Biochemist: How does a minibinder grip a site that mixes nonpolar strand surfaces with proline-rich loops and exposed backbone? The target is a Zn-ribbon domain-containing OB-fold protein from Pseudomonadota.

Target sequence: MTTPTDSTPSAAAAPKPTRIAPIVTPDAKDFWEAADREEFIGEKCSDCGRFRFPPRPMCPYCHSLKREYVKLSGYGTVHSWCMPRHPPPFGFREPPIVAVIQLQEGTRFVSNVVGVKLEDMKQDMAVEVIFEPTMGNHKVPVFKPRGQ

Starting binder, 94 residues: MREKLVDFLIKFTDTSRRNAQDFFDAVVDIYGSPRGFFKFILMYFLGGQPQQSPEVFVEDLTEDSVRAVFRAAGNEDPEDLEALLSIARELQNQ

Co-folded model of the target and the binder:
Amino acid sequence: MTTPTDSTPSAAAAPKPTRIAPIVTPDAKDFWEAADREEFIGEKCSDCGRFRFPPRPMCPYCHSLKREYVKLSGYGTVHSWCMPRHPPPFGFREPPIVAVIQLQEGTRFVSNVVGVKLEDMKQDMAVEVIFEPTMGNHKVPVFKPRGQ
Amino acid sequence: MREKLVDFLIKFTDTSRRNAQDFFDAVVDIYGSPRGFFKFILMYFLGGQPQQSPEVFVEDLTEDSVRAVFRAAGNEDPEDLEALLSIARELQNQ
């Protein structure tokens, strides 16, 4: 008999995700497939070199339909945020923090910040990307405080 | 228009006016216009993930589409609806 297994607490079942799955359009397919693999990529315009976010068919700056994907570090800082509360959006057990994230690569991304209370949010706090499940078979990139 | 959308953020989220102004300005810069920001807000009320294009949820801003989103979000406050409709009317006139 093995004594190590006798003291192991049983694993609790993970709660089911409540986030609504993203709508995956052809233009966003690569972004969401990468997120399902826990990879954070940016959609960069092949003509003007600017990122387009969220994924979309036309560059909002030069109207190009050309793009390339760039792997991103997943590091950034919080620019600004809000917590929708009246009412909270559907699919969240608690009101989420929606934030503009200043990415290390120099562009901005709109996402959630998790693992921190609203009262502890502050401008320029360091964050890093993680991937959370949805009700569907997709994951979403969100951000958590990066340790000191 | 900026003032109306910032006032809306302050009313419906927990944030300061300074932070709401910063958030509005940054999101407008990302989506290109106050119209894009408003579509983002409507998408988010429906539980859409903020990393998605708001255009996938709201192609046209009409009073009927705003009423439909408001109803789907489960909000029943008539003052909240009128604030959204006022914004939508102003954006349609631009």

Structural biologist: It has to cover greasy patches while satisfying the polar groups beside them. The structures and binding effects here, however plausible, are computed rather than measured.

Biochemist: Binder I30 touches target F53 and R108, Q49 hydrogen-bonds to target R19 and I20, and binder P54 has no regular partner. Summarise the binding consequence of I30L+Q49Y+P54Y.

Structural biologist: Essentially unaltered predicted binding, so the start remains the incumbent. L30 keeps those neighbours, Y49 disengages, and Y54 meets the target's own P54. Gains and losses may cancel.

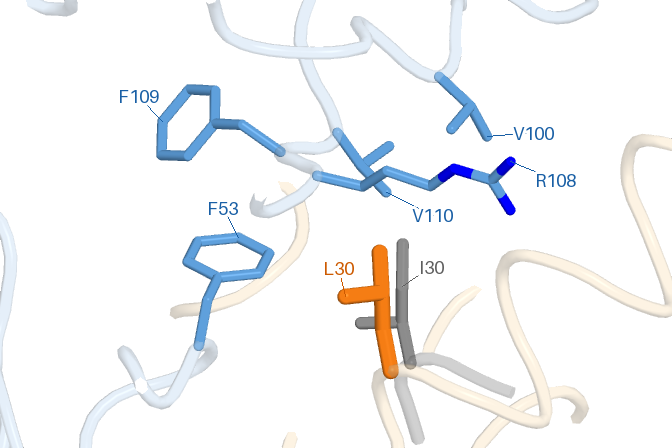
I30L near target F53, R108 and V110, with the old side chain gray, the new one orange and target residues blue. Here and below, any dashes link polar atoms that lie close in one sampled model; the discussion ignores those that don't recur across predictions.

Biochemist: Next to Q49, binder Q51 lies against target W32 and F109, hydrogen-bonding to S111 and P141. Does Q49W+Q51M bind better?

Structural biologist: No, about the same in the prediction, and the incumbent stays. W49 rests on target I20 and I23, and M51 on target V110. Nonpolar contact perhaps offsets the lost hydrogen bonds.

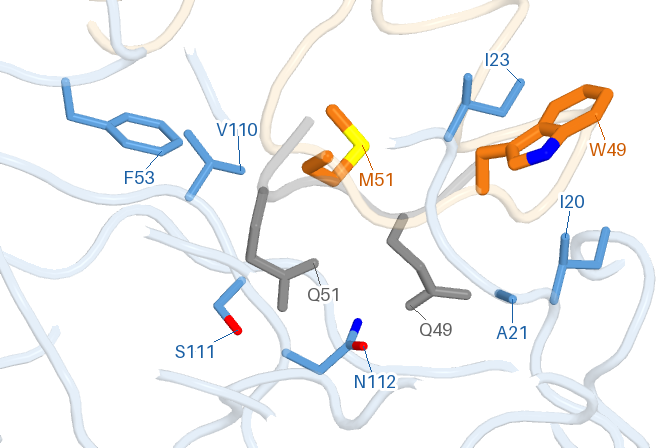
Q49W+Q51M near target I20, I23, V110 and S111.

Biochemist: Binder I10 has no lasting contact, and D22 only grazes target H79, S80 and Q123. Does I10V+D22R strengthen or weaken the complex?

Structural biologist: It is predicted to strengthen it, and becomes the incumbent. R22 hydrogen-bonds to both side chain and backbone of target H79, while V10 hardly reaches target R85. Arginine's reach is the likelier explanation, though neither substitution appears alone.

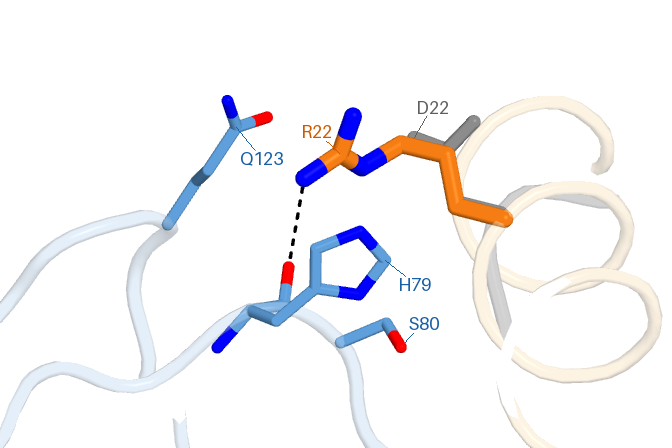
D22R beside target H79, S80 and Q123.

Biochemist: Binder T13 touches target C82 and M83, R22 holds target H79, and P50 meets target S111 and N112. Give me a call on T13F+R22D+P50F: keep, cut, or indifferent?

Structural biologist: Cut; predicted binding worsens. F13 adds target P84, and F50 reaches target F92, P96 and V98, but D22 lacks the bonds to target H79. That loss may outweigh the added packing.

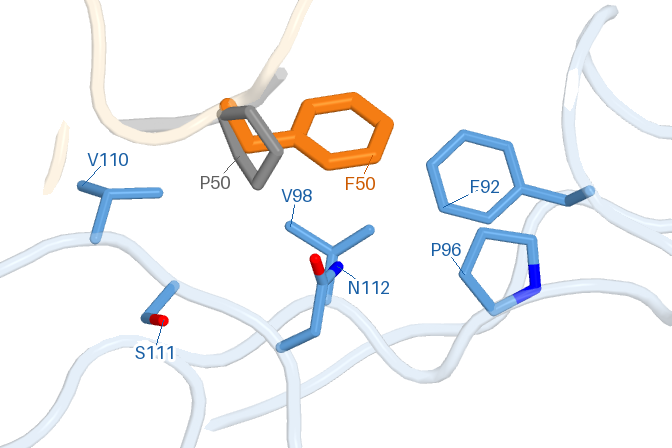
P50F among target F92, P96, V98 and N112.

Biochemist: Binder Y44 covers target P84, P89, P96 and V98, while V56 touches target I23 and T25. What is the consequence of Y44Q+V56A?

Structural biologist: Enhanced binding is predicted, so both carry forward. Q44 retains only target V98, and A56 just brushes its old partners. Binder D14 regains a backbone bond to target M83, but the contacts don't readily explain the gain.

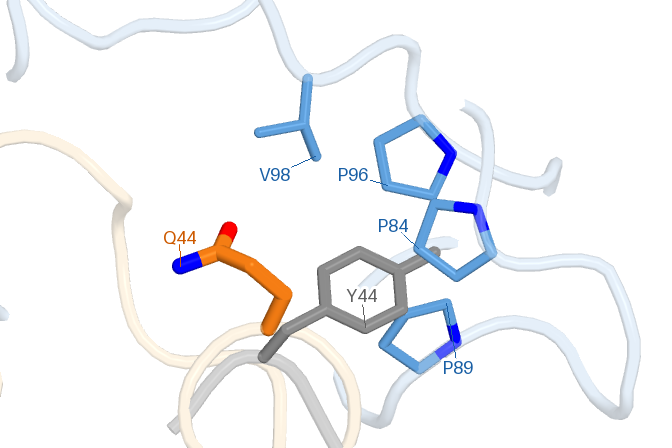
Y44Q beside target P84, P89, P96 and V98.

Biochemist: Binder Y31 rests on target P54 and F45 on target P84, with A56 skimming target I23 and T25. Is binding better with Y31I+F45M+A56M?

Structural biologist: Yes, better as modelled, making this the incumbent. I31 and M45 scarcely contact the target, M56 settles on target T25, and binder I30 picks up target V110. The helices may seat better, but no single substitution can take the credit.

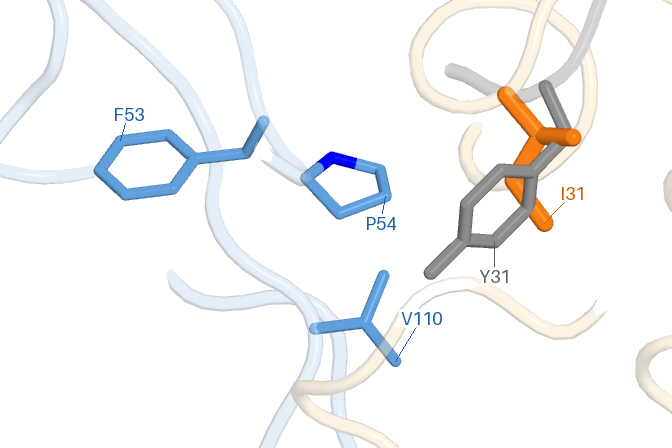
Y31I near target F53, P54 and V110.

Biochemist: Binder F23, in the second helix, spans target S80 to C82 and V98 to V100. Binder Q52 touches target P22 and hydrogen-bonds to the target's I23 backbone. Does F23H+Q52I strengthen or weaken the complex?

Structural biologist: It weakens the modelled complex greatly. H23 hydrogen-bonds to target S80 but loses V100, and I52 moves to target V110. A polar ring on a greasy patch, the missing bond to target I23, or both could be responsible.

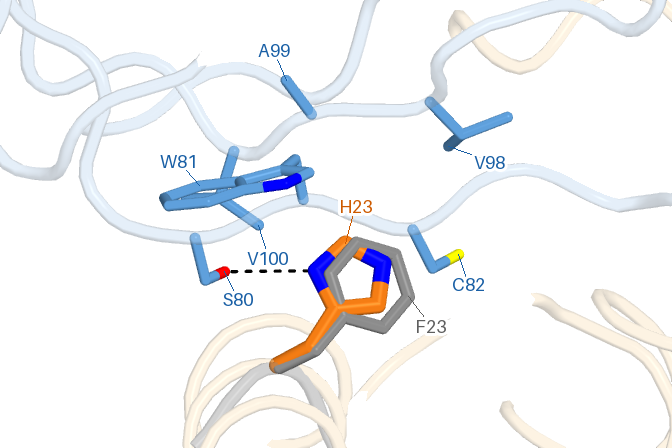
F23H against target S80, W81, C82, V98 and V100.

Biochemist: Binder G47 sits in the same loop as Q52, lightly touching target I20, P89, F90 and F92. Keep, cut, or indifferent on G47E+Q52E?

Structural biologist: Cut; expected binding worsens sharply. E47 stays peripheral, while E52 leaves target I23 for F31, W32, F53, P55 and F109. Glutamate lacks glutamine's side-chain hydrogen-bond donor, and placing its charge among nonpolar rings is probably costly.

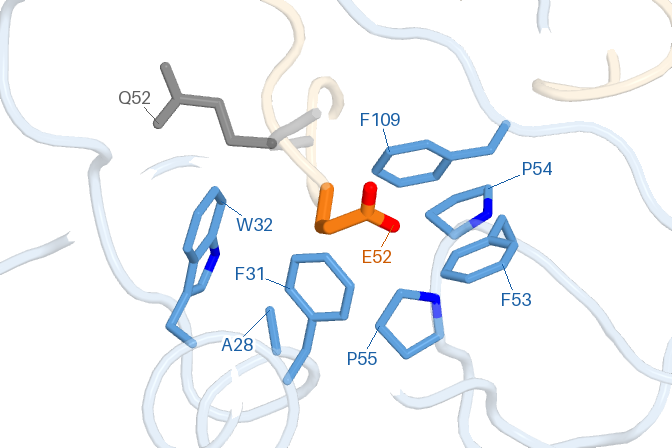
Q52E among target F31, W32, F53 and F109.

Biochemist: Binder G47 is at the interface's edge, and Q49 bonds to target R19 and I20. Summarise the effect of G47W+Q49Y.

Structural biologist: Greatly reduced predicted binding. Both rings touch target I20, and Y49 trades its old bonds for one to the target's A21 backbone. Since an earlier mutant tolerates Q49Y, I suspect the loop needs glycine's conformational freedom, though the backgrounds differ.

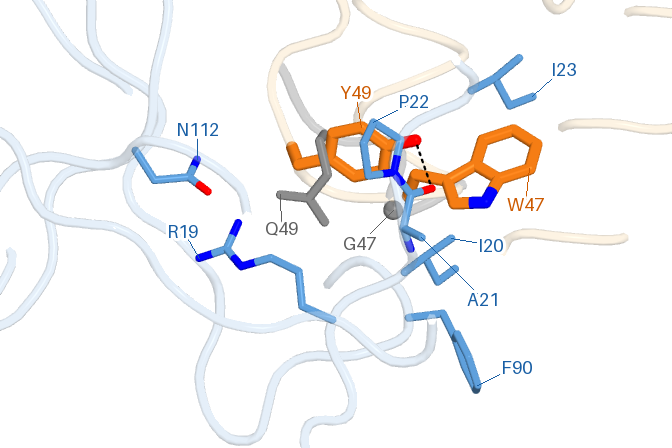
G47W+Q49Y near target R19, I20, A21 and P22.

Biochemist: Binder Q49 and Q52 bond to the target backbone at I20 and I23, and M56 touches target T25. Does Q49K+Q52A+M56W bind better?

Structural biologist: No, far worse by prediction. K49 touches target I23, A52 target W32, and W56 target T25, A28 and W32. Both glutamines' hydrogen bonds disappear, and the new packing apparently cannot compensate.

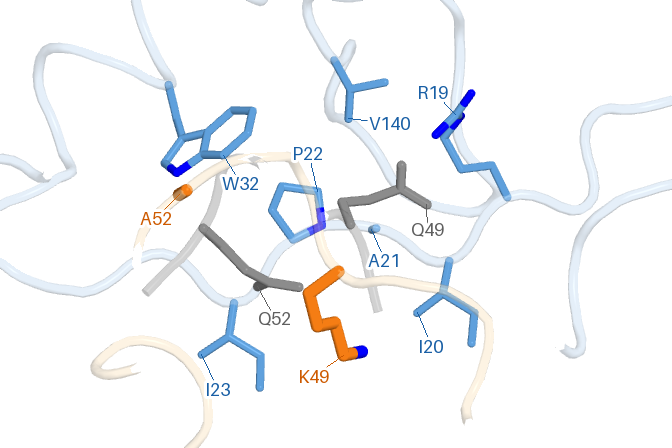
Q49K+Q52A near target R19, I20, I23 and W32.

Biochemist: With binder T13 on target C82 and M83, and Q52 bonded to target I23, does T13V+Q52M strengthen or weaken the complex?

Structural biologist: It is expected to weaken it. V13 adds target P84, and M52 lies along target P22 and I23 without the hydrogen bond. That suggests filling the space is insufficient, although T13V may contribute.

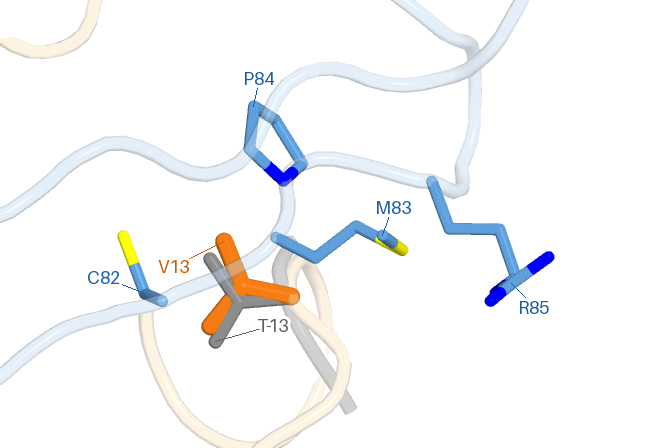
T13V beside target C82, M83, P84 and R85.

Biochemist: In the binder's third helix, Q44 grazes target P89 and V98, M45 target P89, and L46 target I20 and F90. Your call on Q44Y+M45A+L46W?

Structural biologist: Cut; computed binding falls steeply. Y44 meets target P89, F92 and V98, A45 skims target F90, and W46 finds no stable partner. Tyrosine at 44 again accompanies the poorer design, but the contacts leave the cause unclear.

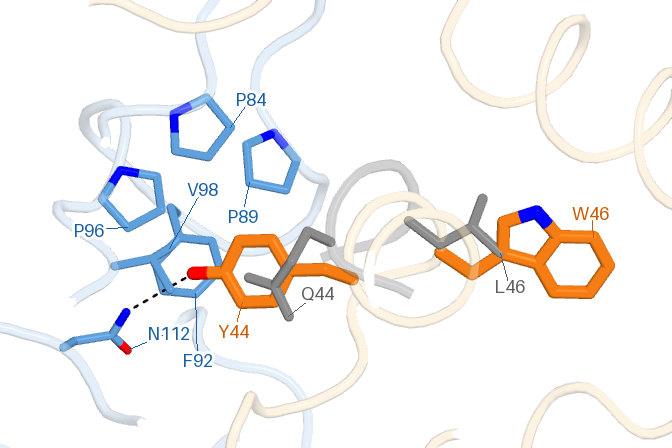
Q44Y+L46W near target P89, F92 and V98.

Biochemist: Binder F23 bridges the target strands carrying W81 and V100, while G47 makes only glancing contacts. What is the binding consequence of F23V+G47E?

Structural biologist: Much reduced binding is predicted. V23 keeps only target S80 and W81, and E47 remains marginal. Valine seems too small to cover both strands, but G47E appears in another large loss and may share the blame.

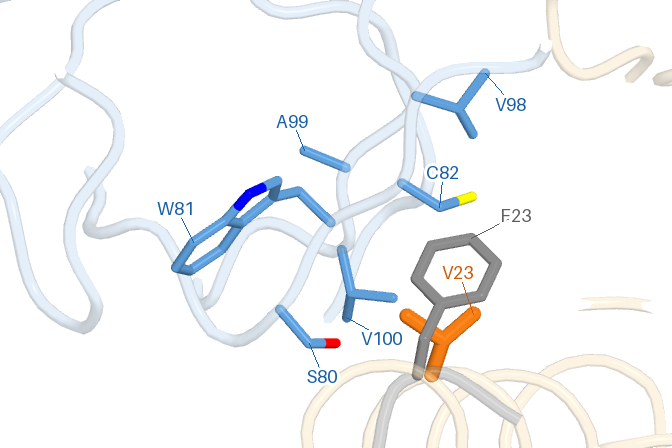
F23V against target S80, W81, C82, V98 and V100.

Biochemist: Binder T13 touches target C82 and M83, D14 forms a salt bridge with target R85, and I31 brushes target R56. Is binding better with T13W+D14Q+I31D?

Structural biologist: No, about the same as modelled, so the incumbent stands. W13 hydrogen-bonds to the target backbone at M83 and H86, Q14 bonds to target R85, and D31 hardly touches target P54. The new bonds may balance the lost salt bridge.

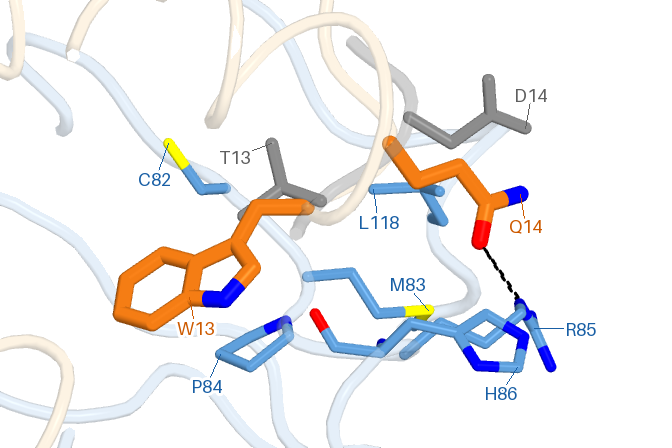
T13W+D14Q near target M83, R85, H86 and L118.

Biochemist: Binder F12 lies on target P84 and H86 and pairs backbones with target R85 and H86. Binder A73 just reaches target P87. Does F12Y+A73I strengthen or weaken the complex?

Structural biologist: It weakens it, by prediction. Y12 keeps those contacts, and both new side chains meet target P87, which binder N75 loses. Crowding is possible, but the contacts don't settle it.

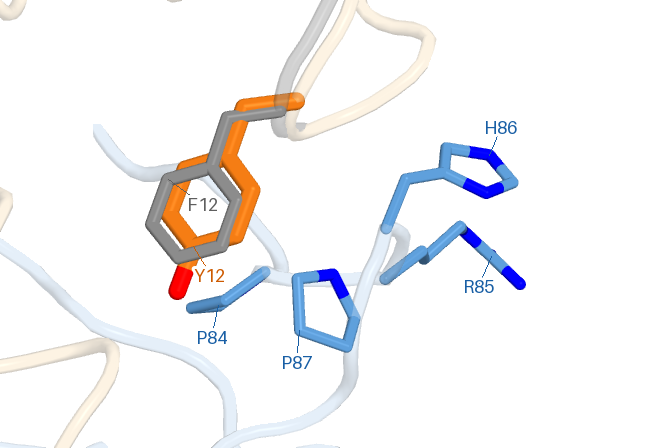
F12Y beside target P84, R85, H86 and P87.

Biochemist: Which design is best overall?

Structural biologist: The incumbent, carrying I10V+D22R+Y31I+Y44Q+F45M+V56M relative to the start. Its predicted binding is far better than the start's, and its interface is modelled with confidence.

Final sequence: MREKLVDFLVKFTDTSRRNAQRFFDAVVDIIGSPRGFFKFILMQMLGGQPQQSPEMFVEDLTEDSVRAVFRAAGNEDPEDLEALLSIARELQNQ

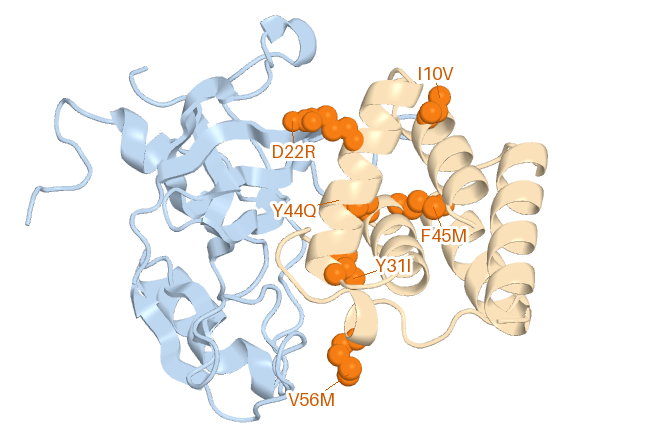
The whole final complex, with the target pale blue, the binder pale orange and side chains that differ from the start as orange spheres.

Biochemist: What does this target want from a binder?

Structural biologist: The substitutions come in groups, so individual preferences are inferences. The predictions favor phenylalanine at binder position 23 across the target's strands, with arginine at 22 bonding to target H79. In the binder's loop, they favor glycine at 47 and glutamine at 52, which bonds to the target's I23 backbone. Binder Q49 and Q51 add hydrogen bonds but appear more replaceable, while binder F12 holds the target loop around H86.

They also favor moderate side chains, I31, Q44 and M45, over the binder's original aromatics there, alongside M56. They argue against a small or polar residue at 23, bulk or charge at 47, and losing the amide at 52. Extra contact alone is no assurance of better predicted binding.